The binder covers a largely helical surface of GSK3-beta interaction protein, where exposed leucines and aromatic side chains lie between charged patches. It meets this surface with two helices and an N-terminal loop. All structures and binding effects described here are computed, not measured.

Target sequence: MEVDCKPEDLSKCSYDERCVELGEVKDMRLEAEAVVNDVLFAVSDMHVSHNLSSGLDVAYINVETREGNRYCLELTEAGLKVVGHTFDKVNDGLSSQYHETVYSLLDSLSPGYREAFGNALLQRLERLKQNGQ

Starting binder: SVFGKRGKTAFARRRLIYLIAYVVDIFNGRMRETARQIAEAERAGDKERAEALKARLQNLKELEMLFLEIEFKELASQ

Predicted starting complex, target first:
Amino acid sequence: MEVDCKPEDLSKCSYDERCVELGEVKDMRLEAEAVVNDVLFAVSDMHVSHNLSSGLDVAYINVETREGNRYCLELTEAGLKVVGHTFDKVNDGLSSQYHETVYSLLDSLSPGYREAFGNALLQRLERLKQNGQ
Amino acid sequence: SVFGKRGKTAFARRRLIYLIAYVVDIFNGRMRETARQIAEAERAGDKERAEALKARLQNLKELEMLFLEIEFKELASQ
Repeated sequence: MEVDCKPEDLSKCSYDERCVELGEVKDMRLEAEAVVNDVLFAVSDMHVSHNLSSGLDVAYINVETREGNRYCLELTEAGLKVVGHTFDKVNDGLSSQYHETVYSLLDSLSPGYREAFGNALLQRLERLKQNGQ
Repeated sequence: SVFGKRGKTAFARRRLIYLIAYVVDIFNGRMRETARQIAEAERAGDKERAEALKARLQNLKELEMLFLEIEFKELASQ
């Protein structure tokens, strides 16, 4: 979806809001920030790398698990994979598998992740339930 | 959303669907383990423990429904 609005699928697009390449352009930097927000409470540290070149097609995320292990992750449309074992560094010799979700990746890297995620989730829901009374 | 604000893109929608599936799987595992513990307590004749575990199981069901209510409303707004 680029510069021109076509009639059929874009007839609802009366101005730039819905036809604009900016509104629907893939941006892996934005996706990376959202991924971090989803799981930040279940790890010791996590943030999008500013030192590695991120763009529309690829972003990099630094993570420290609760076990104290550090990783650099690559995020693309193919998913996430480990690209290094230190912040802000890609190890070109590293062979690792893409995971479709951050959840499966962290499950594989951090033995305590799933339980920590579940416990934090339940605590948050308990507070929301009580506040909704 | 339970985890804060979300974007309105197709990526955000897909990510929310994956999150819901992951959370449901967590709840299923915890409810299954609690149910197993209830059966164990009943076989042992431990009525006090069985009642506490039944209350826990009911609370897990309630929390899962709360989660789904919140996140399906978020999904529908996208």

Substitutions always refer to the binder. Each design is compared with the parent sequence, the best one up to that point.

## Design 1

Y18G+M65A raises predicted affinity, and both substitutions enter the parent sequence. In the first helix, Y18 rests against target T101, which glycine only grazes. Position 65, in the second helix, makes no lasting contact in either form. Binder F27 gains packing against target L121, so losing bulk may let the helix settle, although neither substitution is tested alone.

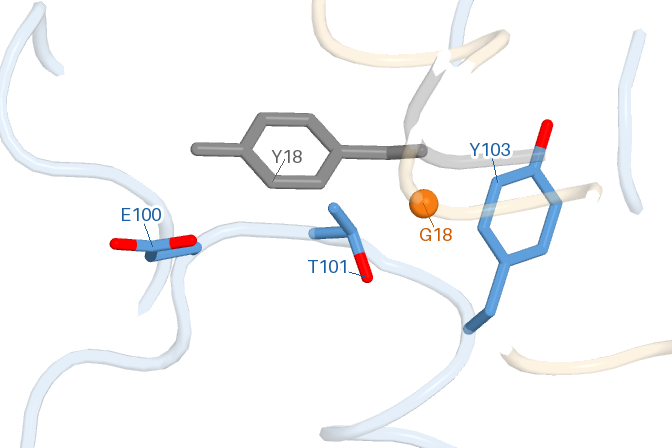
Y18G beside target E100, T101 and Y103, with the old side chain gray, the new one orange and target residues blue. The close-ups each come from a single predicted structure, whose polar contacts are dashed; the text goes by what most predictions agree on, which may be fewer bonds.

## Design 2

E62R+L66Y leaves predicted affinity about the same. Arginine gives up the salt bridge to target K129. Tyrosine loses target L125 but still packs against L128 and K129, adding a hydrogen bond to the L128 backbone. These changes may offset each other.

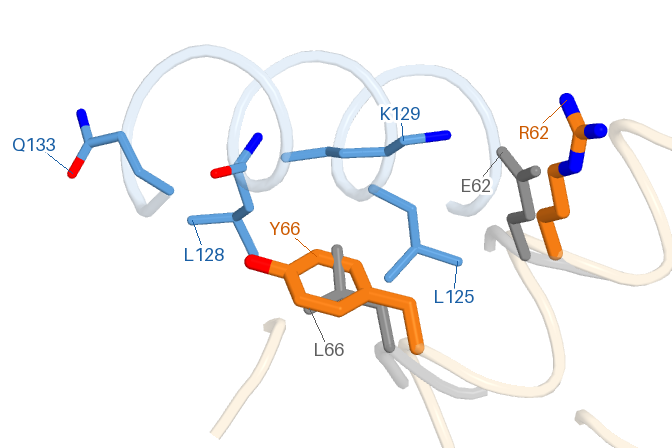
E62R and L66Y with target L125, L128, K129 and Q133.

## Design 3

D25E+I26Q is computed to be neutral. Glutamate loses the aspartate's bonds to target R114, while glutamine trades packing on target F117 and G118 for a hydrogen bond to D107. Binder R30 also releases target E115. The contacts do not readily explain why these losses are tolerated.

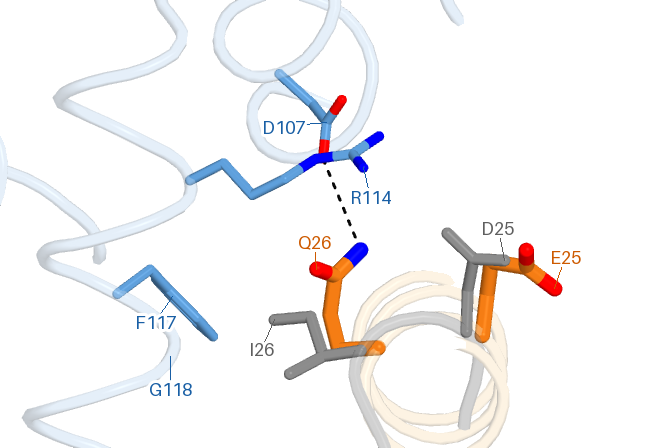
D25E and I26Q with target D107, R114, F117 and G118.

## Design 4

With L60I+L66D, the modelled interaction gets weaker. Position 60 loses target L122, and position 66 loses L125, L128 and K129. A short, charged aspartate probably suits this nonpolar patch less than leucine or tyrosine does, though L60I may share the cost.

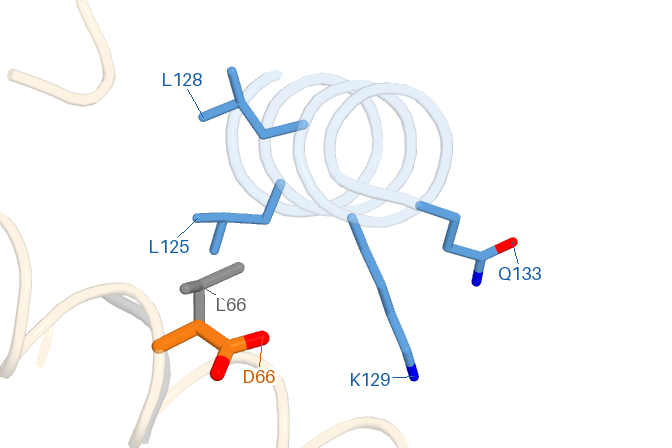
L66D with target L125, L128, K129 and Q133.

## Design 5

Predicted affinity is much lower for Y22I+D25E. Binder Y22 packs against target Y103, D107, Y113 and F117 and hydrogen-bonds to D107, whereas isoleucine reaches only Y103. E25 keeps the salt bridge to target R114 here and was tolerated in design 3, making the missing tyrosine the likelier cause.

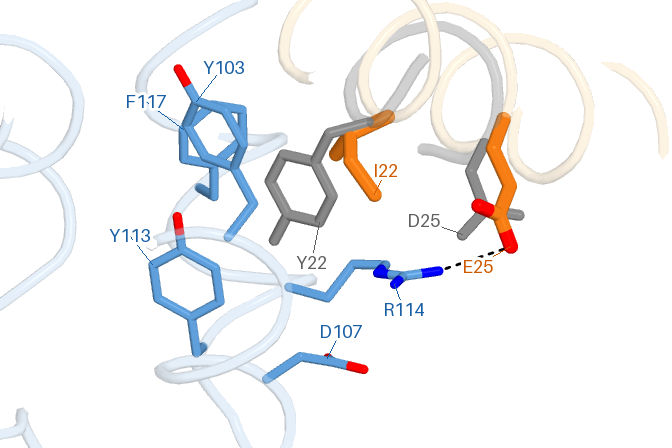
Y22I and D25E with target Y103, D107, Y113, R114 and F117.

## Design 6

Y22L+F27Y is expected to hurt considerably. Leucine still touches the target's aromatic residues but cannot hydrogen-bond to D107. Y27 loses packing on target L122 and L125, instead bonding to the backbone of G118 and L122. Binder I26 also loses its packing, suggesting that the pair disturbs how the helix sits.

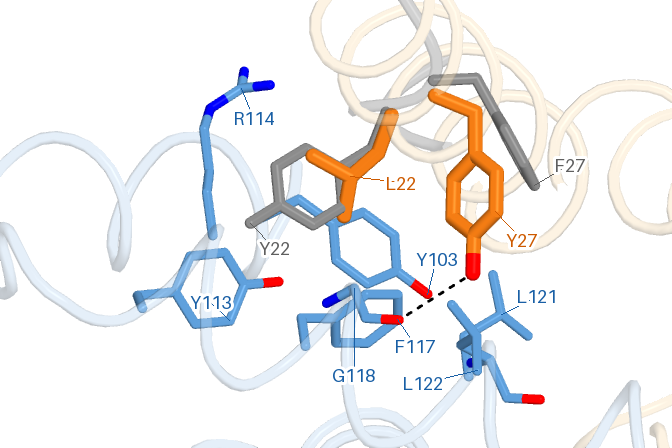
Y22L and F27Y with target Y103, Y113, F117, G118, L121 and L122.

## Design 7

D25N+I70M is predicted to be harmless, without a clear gain. Asparagine replaces the salt bridge to target R114 with a hydrogen bond and retains the backbone bond, so charge seems dispensable here. Methionine packs against target L128, which isoleucine only brushes.

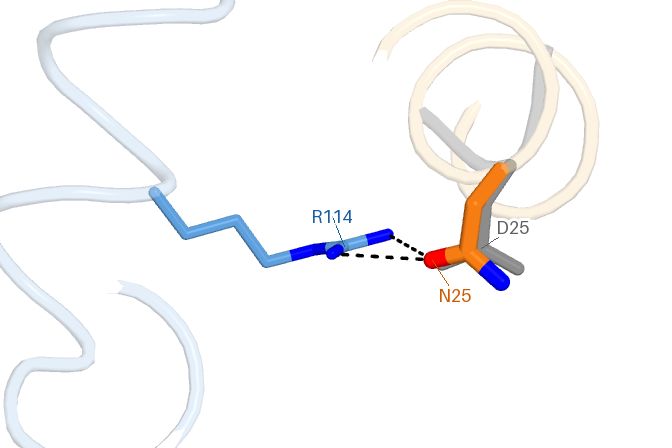
D25N beside target R114.

## Design 8

For G18L+R30Y, the modelled interaction barely changes. Leucine restores packing on target T101. Tyrosine keeps the arginine's contact with target G118 and L122 but drops its polar bonds to E115 and N119. The parent sequence is retained.

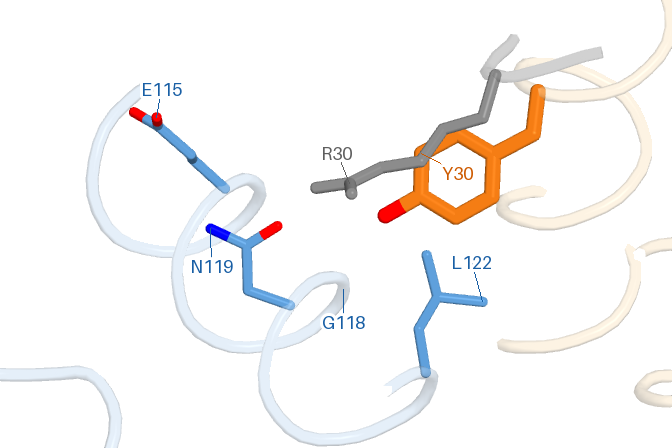
R30Y with target E115, G118, N119 and L122.

## Design 9

R6Y+F27H is computed to be unfavorable. In the loop, tyrosine exchanges a salt bridge with target D38 for a hydrogen bond to Y103. The smaller, more polar histidine scarcely reaches the target leucines that F27 covers: L121, L122 and L125. Either loss could account for the decline.

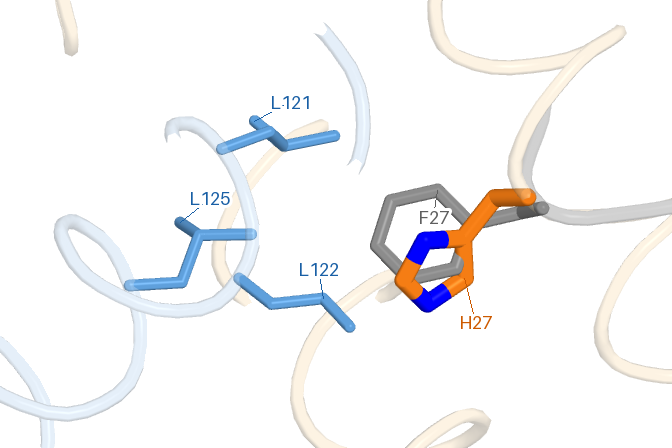
F27H with target L121, L122 and L125.

## Design 10

The modelled interaction gets stronger with V23A+R30Y, and both substitutions join the parent sequence. Alanine still touches target L121. Tyrosine again gives up E115 and N119, but now hydrogen-bonds to the target G118 backbone while packing on G118 and L122. Glycine leaves room for a flat ring, which may favor this fit. R30Y brought no gain alongside G18L, however, so its contribution is uncertain.

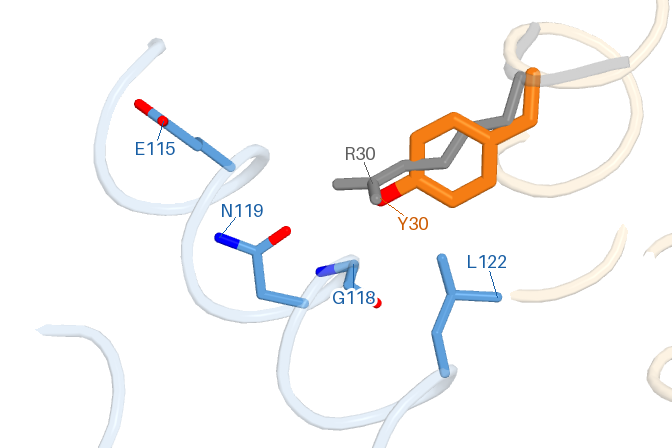
R30Y against target E115, G118, N119 and L122.

## Design 11

F11H+L63I lowers predicted affinity. Histidine keeps target M28 and E31 but loses K26 and E77, perhaps because its ring offers less nonpolar surface. Isoleucine stays on target L125 and shifts from K129 to E126. Binder A23, I26 and F27 also lose some packing, so the cost may be distributed.

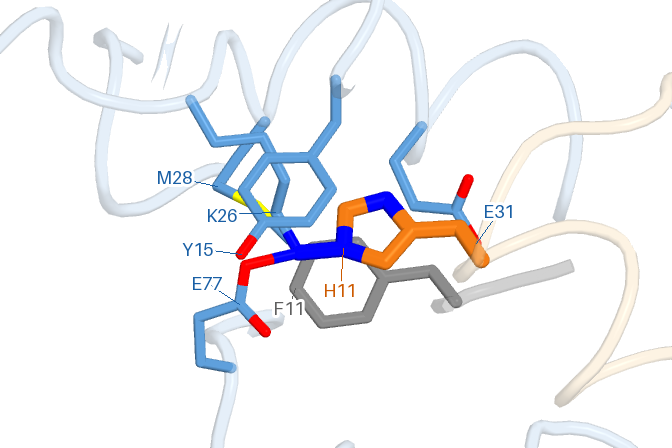
F11H with target K26, M28, E31 and E77.

## Design 12

A23V+A44E has little computed effect. Valine packs on target L121 as alanine does, and position 44 makes no lasting contact either way. Both small side chains appear acceptable at 23, which hints that Y30 contributes to the gain in design 10.

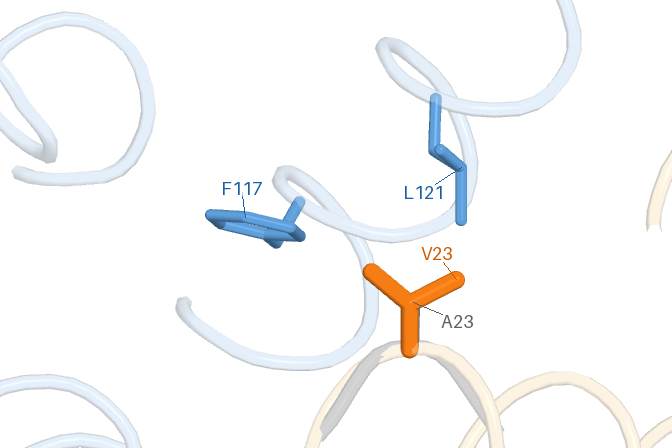
A23V with target F117 and L121.

## Design 13

Predicted affinity holds steady with R14K+L63K. K14 preserves the hydrogen bond to the target E77 backbone and adds packing on E100. K63 lays its aliphatic stem against target L125 and K129 and forms a salt bridge with E126. This may compensate for binder N59 losing its hydrogen bonds to those same charged residues, E126 and K129.

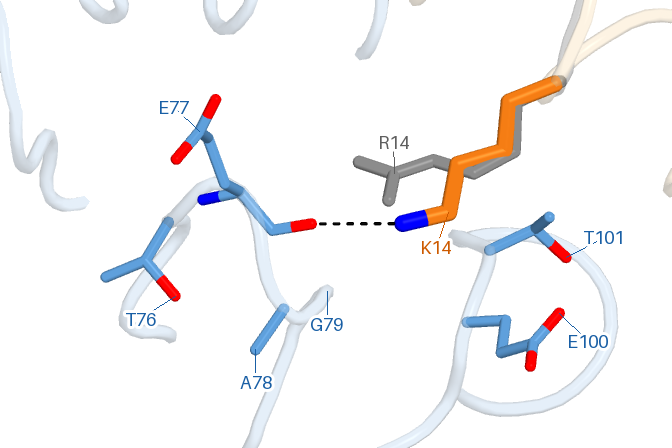
R14K with target E77, E100 and T101.

## Design 14

A12S+R15Q is predicted to be harmful. Serine gains a hydrogen bond to target E31, but glutamine abandons the arginine's salt bridges to E31 and D38, turning toward target E100, T101 and V102. Neutral hydrogen bonds seem a poor substitute for positive charge at this acidic patch.

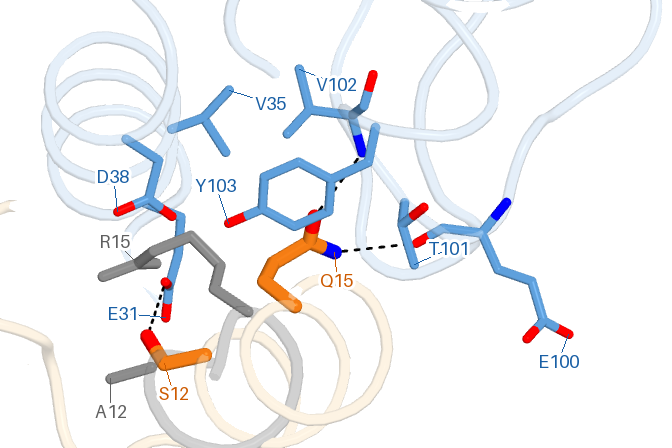
A12S and R15Q with target E31, D38, E100, T101 and V102.

## Design 15

Y22W+A23Y is computed to be strongly unfavorable. Tryptophan packs against the same target residues as Y22 but lacks the hydrogen bond to D107. Y23 adds target F117 to its L121 contact, while binder I26 loses F117. Adjacent large rings may crowd the site, and their effects cannot be separated.

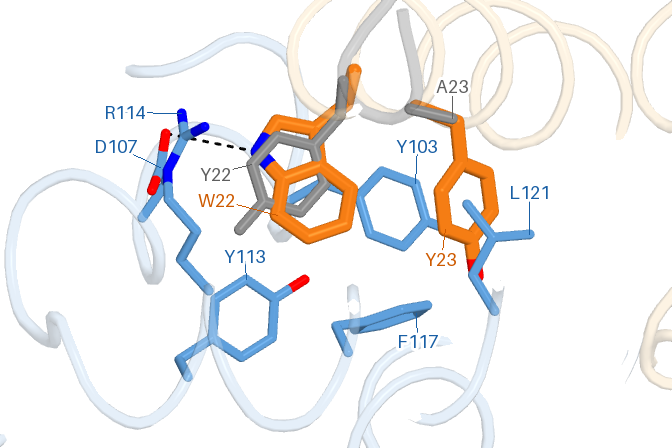
Y22W and A23Y with target Y103, D107, Y113, F117 and L121.

## Design 16

R14L+R15K is expected neither to help nor to hurt. Leucine loses the hydrogen bond to the target E77 backbone at little apparent cost. Lysine preserves the salt bridges to target E31 and D38, supporting the inference that charge matters at position 15.

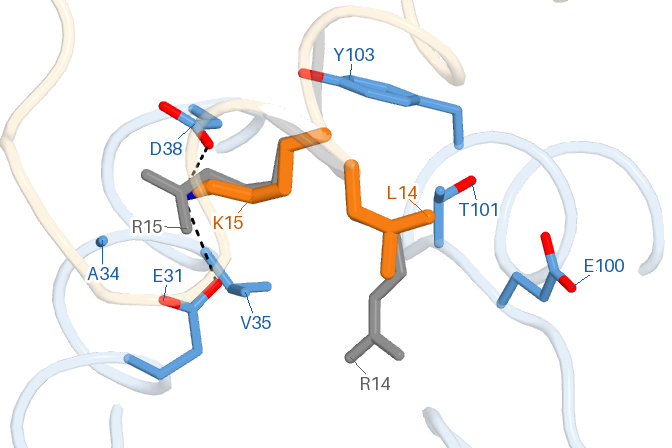
R14L and R15K with target E31, D38, E100 and T101.

## Final sequence and target preferences

Design 10 is the best overall, carrying Y18G+V23A+R30Y+M65A. Its modelled interface is confident, and its predicted affinity is higher than that of the starting binder.

Final binder: SVFGKRGKTAFARRRLIGLIAYAVDIFNGYMRETARQIAEAERAGDKERAEALKARLQNLKELEALFLEIEFKELASQ

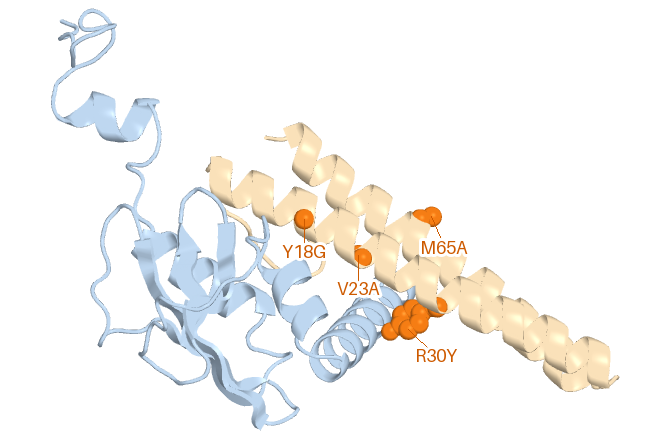
The final complex, with the target pale blue, the binder pale orange and side chains that differ from the start as orange spheres.

The predictions favor tyrosine at binder position 22, fitting among target Y103, Y113 and F117 and hydrogen-bonding to D107. Every design replacing it fares much worse, though each carries a second substitution. They also favor phenylalanine at 27 over the target leucines, phenylalanine at 11 near target M28, and arginine or lysine at 15 facing target E31 and D38. Binder F3 and F67 add nonpolar packing but remain untested.

Position 23 appears to suit alanine or valine, position 30 accommodates tyrosine over target G118, and position 66 accepts leucine or tyrosine. Positions 14, 25 and 62 look permissive. The paired results argue against more polar rings at 11 or 27, loss of charge at 15, aspartate at 66, and added bulk at 22 and 23 together.